Interviewer: The target is a bacterial protein described as a serine protease, and the binder is an 80-residue minibinder.

Target sequence: MKNHGLAALAMFALTAAAPAPGERGAGAFERAMLDGQNEARAAAGVPPLTWDDRLAADAAVWADHIAETGRFEHSTWPRGGDPAGEGENLWMGSRGYFSYAQMVDTWVDEQRYFVDGAMPNLSTTGNWRDVGHYTQIIWRGTTRVGCALASGGDNDFVVCRYSSPGNVMGSRAR

Starting binder: QIIKDSYFRFDNIKDKEDLDKAEKFVEKMIDQMLEDEEIRKKVKKEAEEFIKKLKERDDVEKAGEEIEKFVDEWMEKYLK

Co-folded model of the target and the binder:
Amino acid sequence: MKNHGLAALAMFALTAAAPAPGERGAGAFERAMLDGQNEARAAAGVPPLTWDDRLAADAAVWADHIAETGRFEHSTWPRGGDPAGEGENLWMGSRGYFSYAQMVDTWVDEQRYFVDGAMPNLSTTGNWRDVGHYTQIIWRGTTRVGCALASGGDNDFVVCRYSSPGNVMGSRAR
Amino acid sequence: QIIKDSYFRFDNIKDKEDLDKAEKFVEKMIDQMLEDEEIRKKVKKEAEEFIKKLKERDDVEKAGEEIEKFVDEWMEKYLK
Repeated sequence: MKNHGLAALAMFALTAAAPAPGERGAGAFERAMLDGQNEARAAAGVPPLTWDDRLAADAAVWADHIAETGRFEHSTWPRGGDPAGEGENLWMGSRGYFSYAQMVDTWVDEQRYFVDGAMPNLSTTGNWRDVGHYTQIIWRGTTRVGCALASGGDNDFVVCRYSSPGNVMGSRAR
Repeated sequence: QIIKDSYFRFDNIKDKEDLDKAEKFVEKMIDQMLEDEEIRKKVKKEAEEFIKKLKERDDVEKAGEEIEKFVDEWMEKYLK
């Protein structure tokens, strides 16, 4: 009976490891990107996104560009092939260090500062950039998403493309 | 280290009244993003001149994209 307490404590301690590369793979990336964003949308009361392979291909072109050039910047207009244009979220971090879920979480965690107003008045901080990834994720008018991962040098890069684009000035996210 | 960059959009610019609304939104963005008062005054003046030039054109079809590019350029210049 006394060893049960020690085993339980040891098991709990074994689950408290530092962030490490999580599940990786072709389907794992798409699943993590979609599931993390749709969890946030459900919590915000908006319909889920559907994955769009064309948006993902457009995202891959730009992610590869960032990885090849080392220039971490948004793509210029027109973005990709979608007639309505494409919204874009960007992420960069140490290569191989972050799980796919952790990448999405860094965008979704901006929710702590979100207030339900019209762009650009969406943040308790007074700066829309503090919530702009989250507000794109929960943007009601956005129905499709596609994302890609590329690696270059010491970094991983994620690009997500959205249609229709969110973060429209004067409009509300939901 | 994690670095992120977010996206914004100016769409539905169909006429000069929409450009007036866009100018007000650009001024709000400047106030939110730039802390230095002298830089804010400078960039607001530059924005006013830029929007004035857009209003002088017969066709504003691409004005939203041009405003987005203008904002991106000053963000890169002053927020680094």

What does the site look like?

Designer: The binder's residues 3 to 6 form a strand beside the target's Leu90 and Met92. The following loop runs past the target's Glu88, Asn167 and Met169, and the binder's first helix covers the target's Pro120 and Trp128. All structures and outcomes here come from computer prediction, with nothing measured.

Interviewer: The first step is E65Y. Does it improve, impair or maintain binding?

Designer: It likely maintains it. In the binder's third helix, Glu65 rests against the target's Trp77, and tyrosine does the same. The ring brings no evident advantage, so the starting design remains the running best.

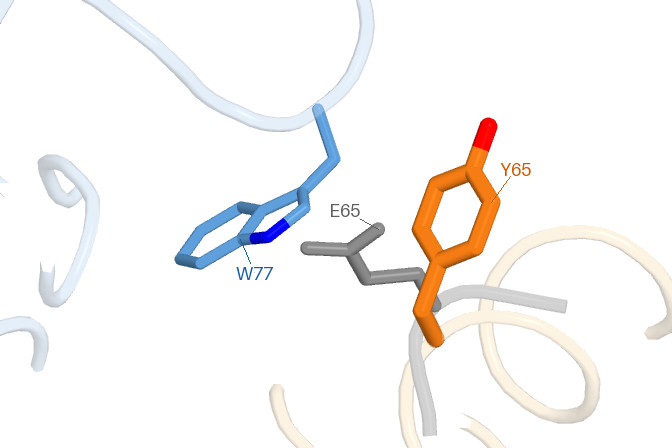
E65Y beside the target's Trp77, with the old side chain gray, the new one orange and target residues blue. The close-ups each come from a single predicted structure, whose polar contacts are dashed; the description keeps to bonds found in a majority of the models.

Interviewer: Does binding rise after Y7S?

Designer: Yes, predicted binding rises sharply. The binder's Tyr7, just past the strand, lies against the target's Arg79, Gly87 and Glu88. Serine keeps the backbone hydrogen bond to the target's Asn167 and adds bonds to the backbone of Glu88, through both its own backbone and its hydroxyl. Next door, the binder's Ser6 gains hydrogen bonds to the target's Asn89, Gly132 and Asn167. A small polar residue probably lets this stretch settle closer. Y7S is carried forward.

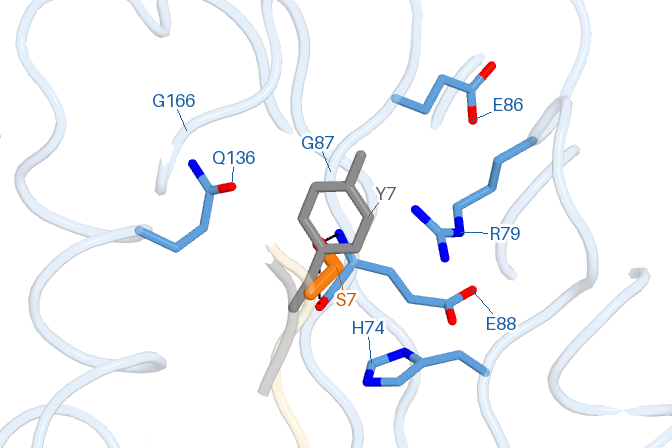
Y7S with nearby target residues, including Arg79, Gly87 and Glu88.

Interviewer: Will Q1N/E65D let the binder engage the target more strongly?

Designer: No, less strongly in the prediction. Both substitutions shorten a side chain. The binder's residue 1 only grazes the target's Met92 to Ser94 either way, while Asp65 stays against the target's Trp77 and hydrogen-bonds to it. These contacts don't explain the decline, and the pair is dropped.

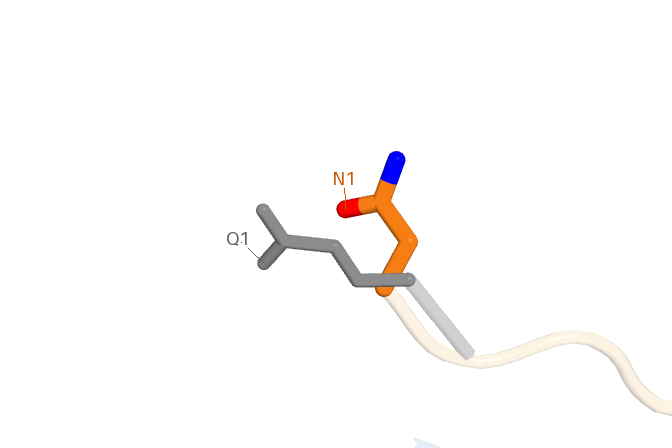
Q1N, with no target residue close enough to be drawn.

Interviewer: Does S7A give stronger binding than the running best?

Designer: No, predicted binding weakens greatly, and the binder has no reliable placement. Alanine lacks the hydroxyl that bonds to the backbone of the target's Glu88, and it cannot offer tyrosine's broad packing either. Serine's advantage therefore seems to depend on that hydroxyl as well as its size.

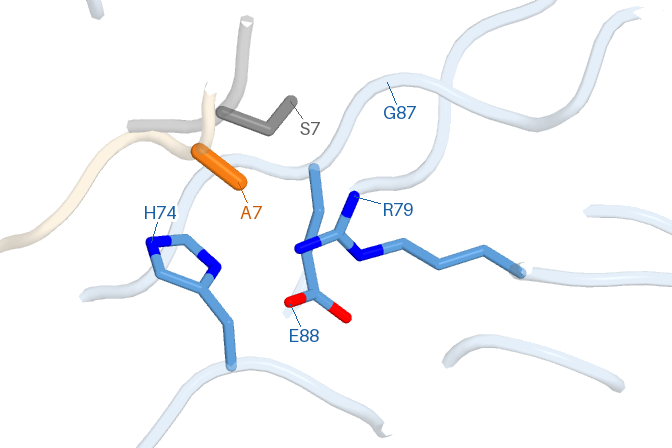
S7A with the target's His74, Arg79, Gly87 and Glu88.

Interviewer: What is your estimate for M33E?

Designer: It likely impairs binding severely. Met33, in the binder's first helix, lies against the target's Trp128 and Arg129. Glutamate makes a hydrogen bond to the tryptophan and a salt bridge to the arginine, but stops packing against the tryptophan. Those polar bonds may not repay the lost nonpolar contact and the cost of stripping water from a charge.

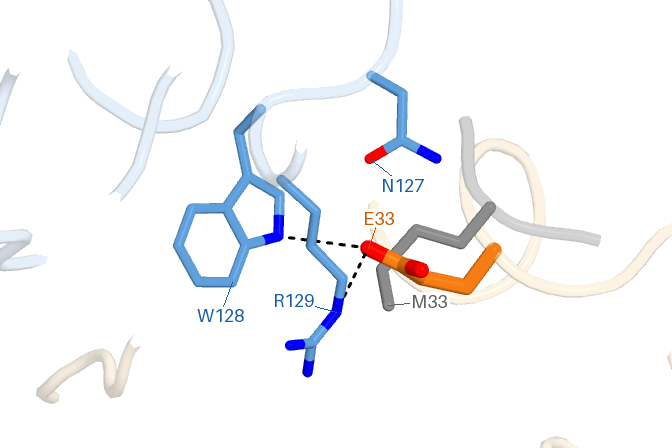
M33E with the target's Asn127, Trp128 and Arg129.

Interviewer: Does binding go up with F10M?

Designer: No, it is predicted to fall steeply. Both side chains at this binder loop position touch the target's Met169. Elsewhere, the binder's Asp11 loses the target's Val168, and its Gln32 loses the target's Pro120. Flexible methionine may support the loop and neighboring helix less well.

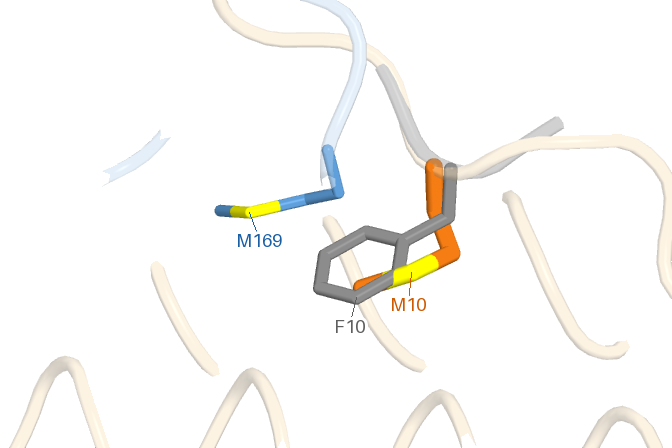
F10M beside the target's Met169.

Interviewer: Will Q1E/F8V make the binder hold more tightly?

Designer: No, the modelled hold is far weaker. The binder's residue 1 remains marginal. Its Phe8 sits against the target's Trp128 and Met169, and valine touches both plus Met119. A small branched group may fill that space less well than a ring, though the added charge at position 1 could also matter.

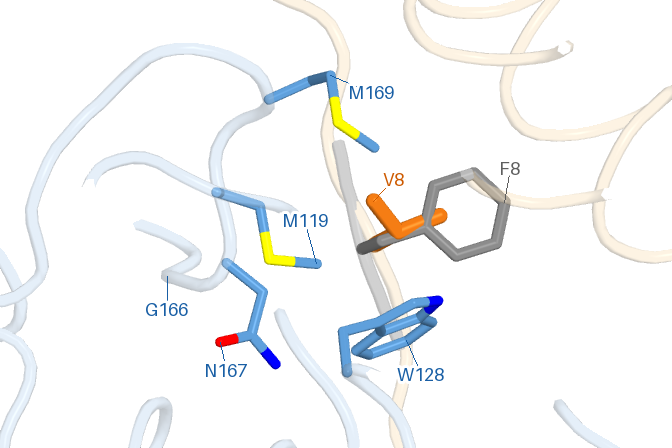
F8V with target residues including Met119, Trp128 and Met169.

Interviewer: Does Q1R/R9I outdo the running best?

Designer: No, expected binding weakens greatly. The binder's residue 1 still only brushes the target. In the loop, Ile9 keeps Arg9's packing against the target's Trp77, Pro165 and Val168, and its backbone bonds to Asn167 and Met169. The binder's Asp11 loses Val168, but that hardly explains so large a drop, and neither substitution can be singled out.

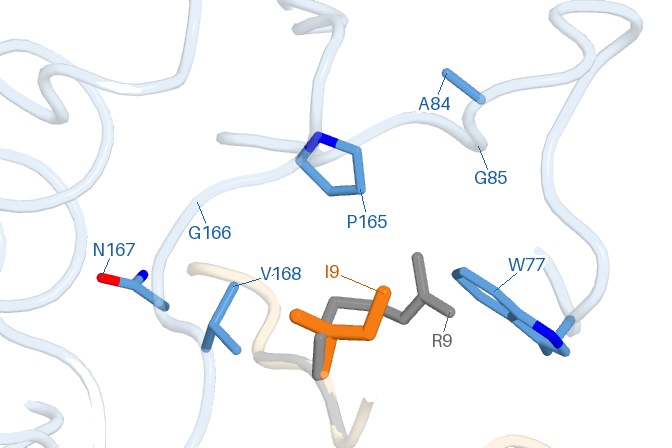
R9I with target residues including Trp77, Pro165, Asn167 and Val168.

Interviewer: Would F10V help, hurt or make no difference?

Designer: It likely makes little difference. Valine still touches the target's Met169. The binder's Phe8 and Met29 lose that residue while its Ala22 gains it, suggesting that the packing rearranges. A ring is apparently not essential at position 10, but the running best keeps Phe10.

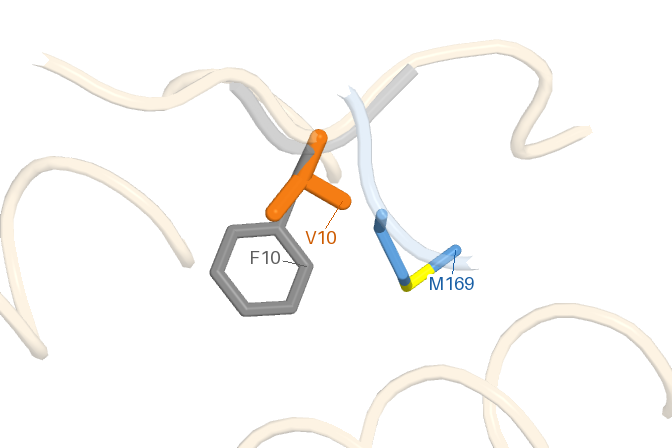
F10V beside the target's Met169.

Interviewer: Is there a rise in binding after D11N/M29Q?

Designer: No, a large fall is predicted. In the binder's loop, Asn11 only skims the target's Val168, where aspartate packs. In the first helix, Gln29 trades methionine's packing against the target's Trp128 and Met169 for hydrogen bonds to Trp128 and Arg129. The binder's Lys28 and Gln32 also lose the target's Pro120. Lost nonpolar contact is a plausible cause, though the substitutions can't be separated.

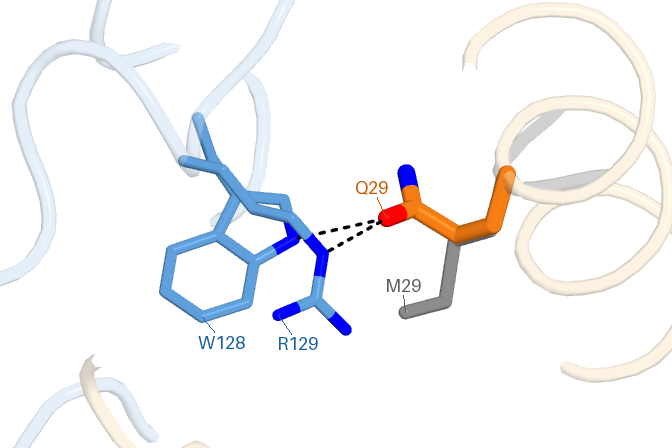
M29Q with the target's Trp128 and Arg129, the old binder laid onto the new pose.

Interviewer: Will I2F/F10L engage the target more strongly?

Designer: No, much less strongly, by prediction. The binder's Phe2 keeps isoleucine's contacts with the target's Trp91 and Phe98 and adds Thr106, which the binder's Lys4 stops packing against. Leu10 still meets the target's Met169, while the binder's Phe25 loses the target's Pro120. Either substitution might disturb the fit, despite staying hydrophobic.

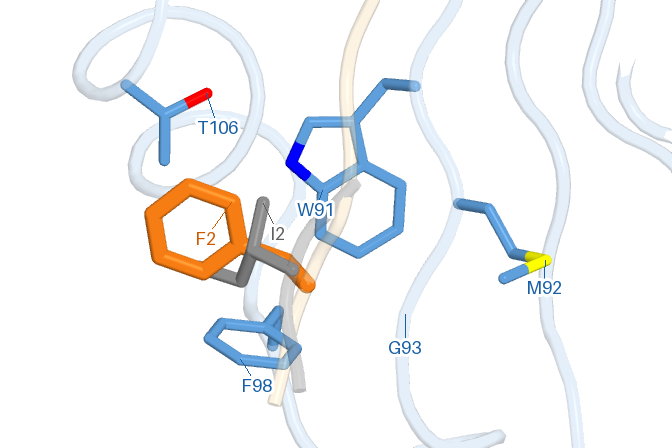
I2F with target residues including Trp91, Phe98 and Thr106.

Interviewer: Does E68G bring stronger binding than the running best?

Designer: No, computed binding is far weaker. The binder's Glu68 only grazes the target's Trp77, and glycine makes no lasting contact. So small a loss explains little, but glycine may destabilize the third helix.

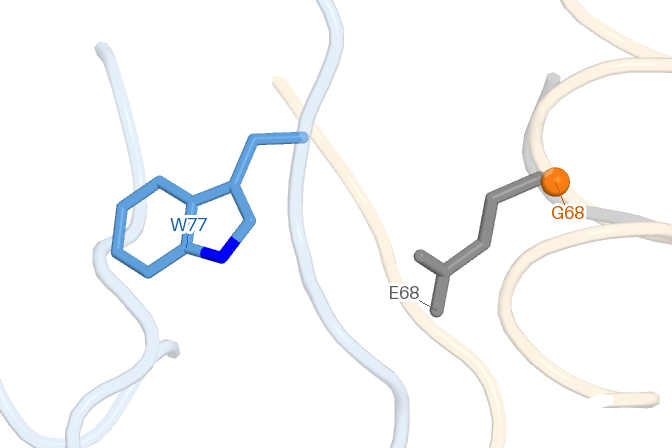
E68G near the target's Trp77.

Interviewer: How do you expect F8L/M75L to affect binding?

Designer: It likely impairs it greatly, and the complex has no dependable arrangement. The binder's Met75, in the third helix, scarcely reaches the target's Arg129, whereas its Phe8 packs against the target's Trp128 and Met169. That makes the lost ring my suspect, although neither replacement of Phe8 comes alone.

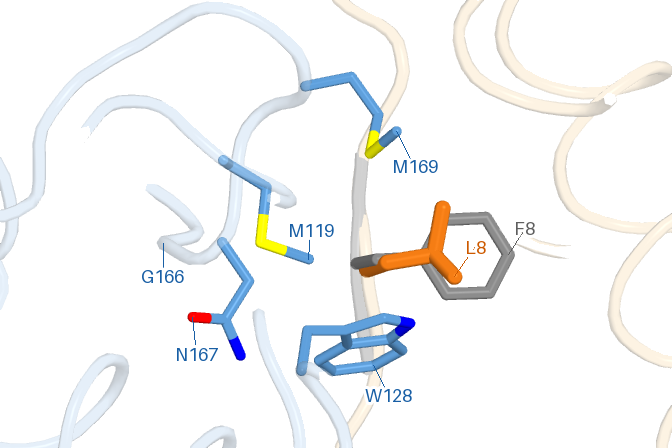
F8L with target residues including Met119, Trp128 and Met169.

Interviewer: Does binding increase with M75F/K80R?

Designer: No, it falls in the prediction. The binder's Phe75 packs against the target's Arg129 more fully than methionine does, while Arg80, at the binder's end, loses lysine's faint touch on the target's Phe72. Neither change clearly accounts for the result.

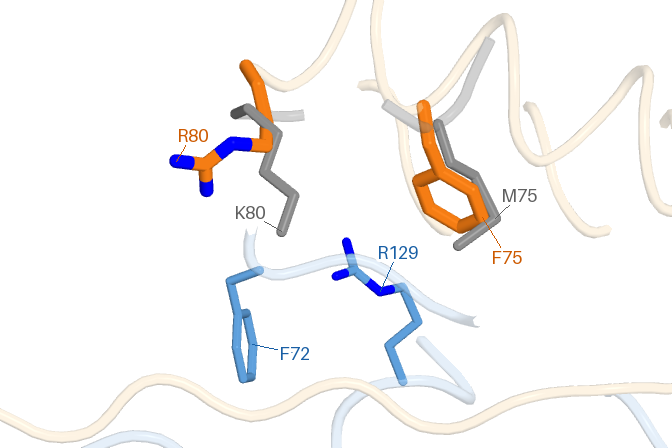
M75F and K80R with the target's Phe72 and Arg129.

Interviewer: Will E68F strengthen the binder's grip?

Designer: No, the predicted grip is much weaker. The ring only skims the target's Ser75, Trp77 and Arg79, and the binder's Phe25 loses the target's Pro120. Glycine and phenylalanine both remove a charged, helix-friendly residue, which may matter more here than direct contact.

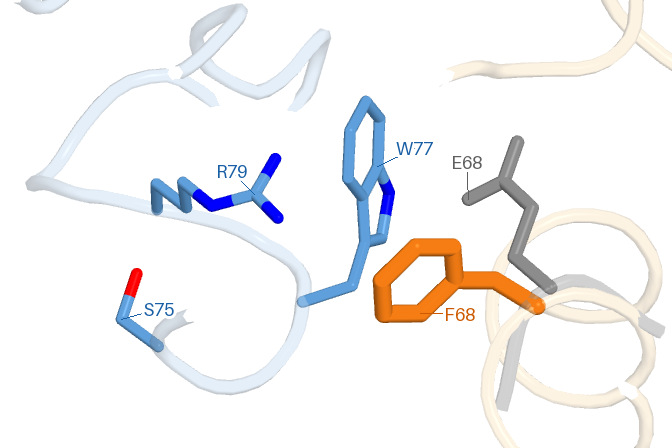
E68F with the target's Ser75, Trp77 and Arg79.

Interviewer: Does K28Q/D59T bind more strongly than the running best?

Designer: Yes, stronger binding is predicted. In the binder's first helix, Gln28 keeps lysine's packing against the target's Pro120 and adds a hydrogen bond to Asn121, a natural partner for an amide. The binder's position 59 has no stable target contact before or after. The new bond is a plausible reason, but an indirect effect of Thr59 remains possible. Both substitutions join Y7S in the running best.

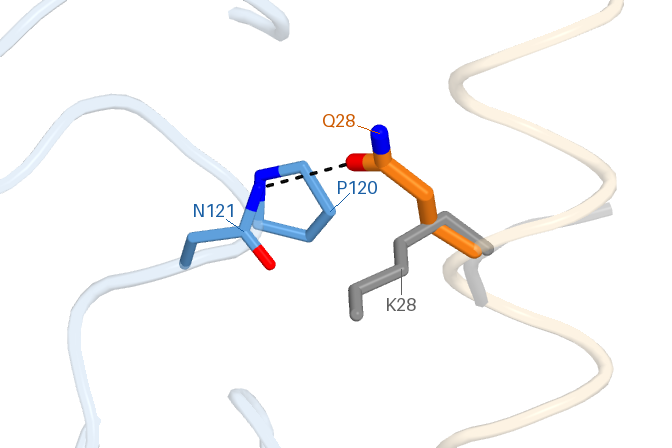
K28Q with the target's Pro120 and Asn121.

Interviewer: What would you estimate for E68V?

Designer: It likely impairs binding. Like glutamate, valine at this binder position hardly reaches the target's Trp77, so the contacts offer no explanation. It also removes the charge and suits helices less well, again suggesting an indirect role for Glu68.

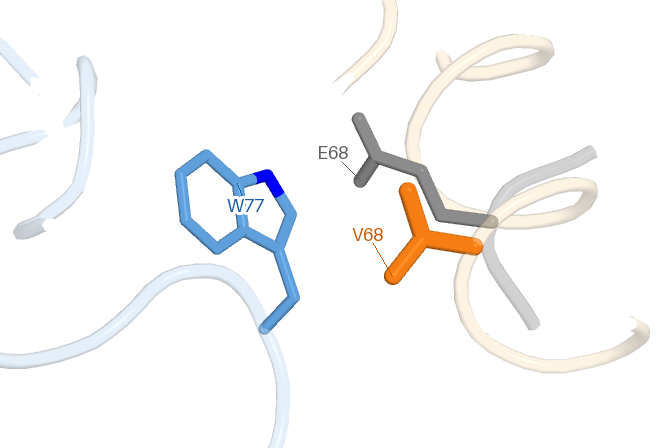
E68V near the target's Trp77.

Interviewer: Does binding rise after I3R?

Designer: No, predicted binding stays about flat. In the binder's strand, arginine keeps isoleucine's packing against the target's Phe72 and Met92, and its backbone bond to Met92. Its long carbon stem can probably stand in for isoleucine. Ile3 stays.

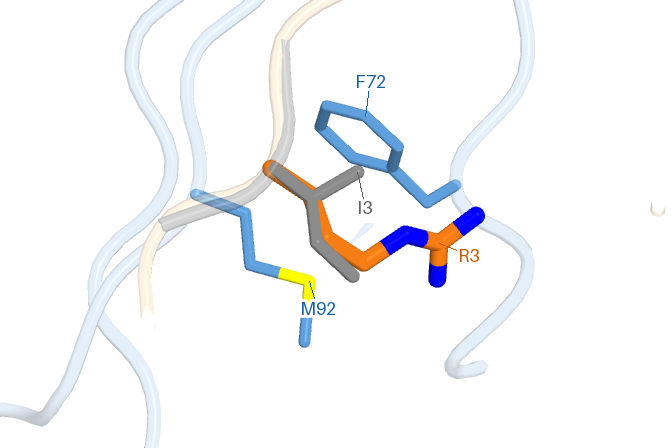
I3R with the target's Phe72 and Met92.

Interviewer: Which design is best overall?

Designer: The one carrying Y7S/K28Q/D59T. It has a confidently modelled interface and is predicted to bind far better than the start.

Final binder: QIIKDSSFRFDNIKDKEDLDKAEKFVEQMIDQMLEDEEIRKKVKKEAEEFIKKLKERDTVEKAGEEIEKFVDEWMEKYLK

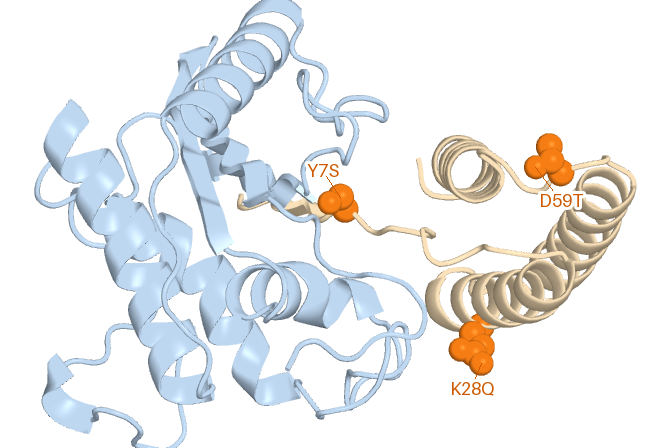
The whole final complex, target pale blue and binder pale orange, with side chains that differ from the start as orange spheres.

Interviewer: What does this target want from a binder?

Designer: The predictions favor backbone pairing from the binder's residues 3, 5, 7 and 9 to the target's Met92, Leu90, Glu88, Asn167 and Met169. The binder's Lys4 and Asp5 add salt bridges to the target's Glu110 and Arg129, and its Ser6 adds hydrogen bonds. The clearest preference is serine at binder position 7, small and able to bond to the target's backbone.

They also favor nonpolar cover for the target's Trp128 and Met169, supplied by the binder's Phe8, Phe25, Met29 and Met33. An amide at binder position 28 suits the target's Asn121, though its benefit appears only together with Thr59. Binder position 3 tolerates arginine, 65 tyrosine, and 10 valine but not methionine.

They disfavor alanine at binder position 7, glutamate at 33, and replacing Glu68, despite its slight contact. With less certainty, since those substitutions come in pairs, they discourage shrinking Phe8 or making position 29 polar.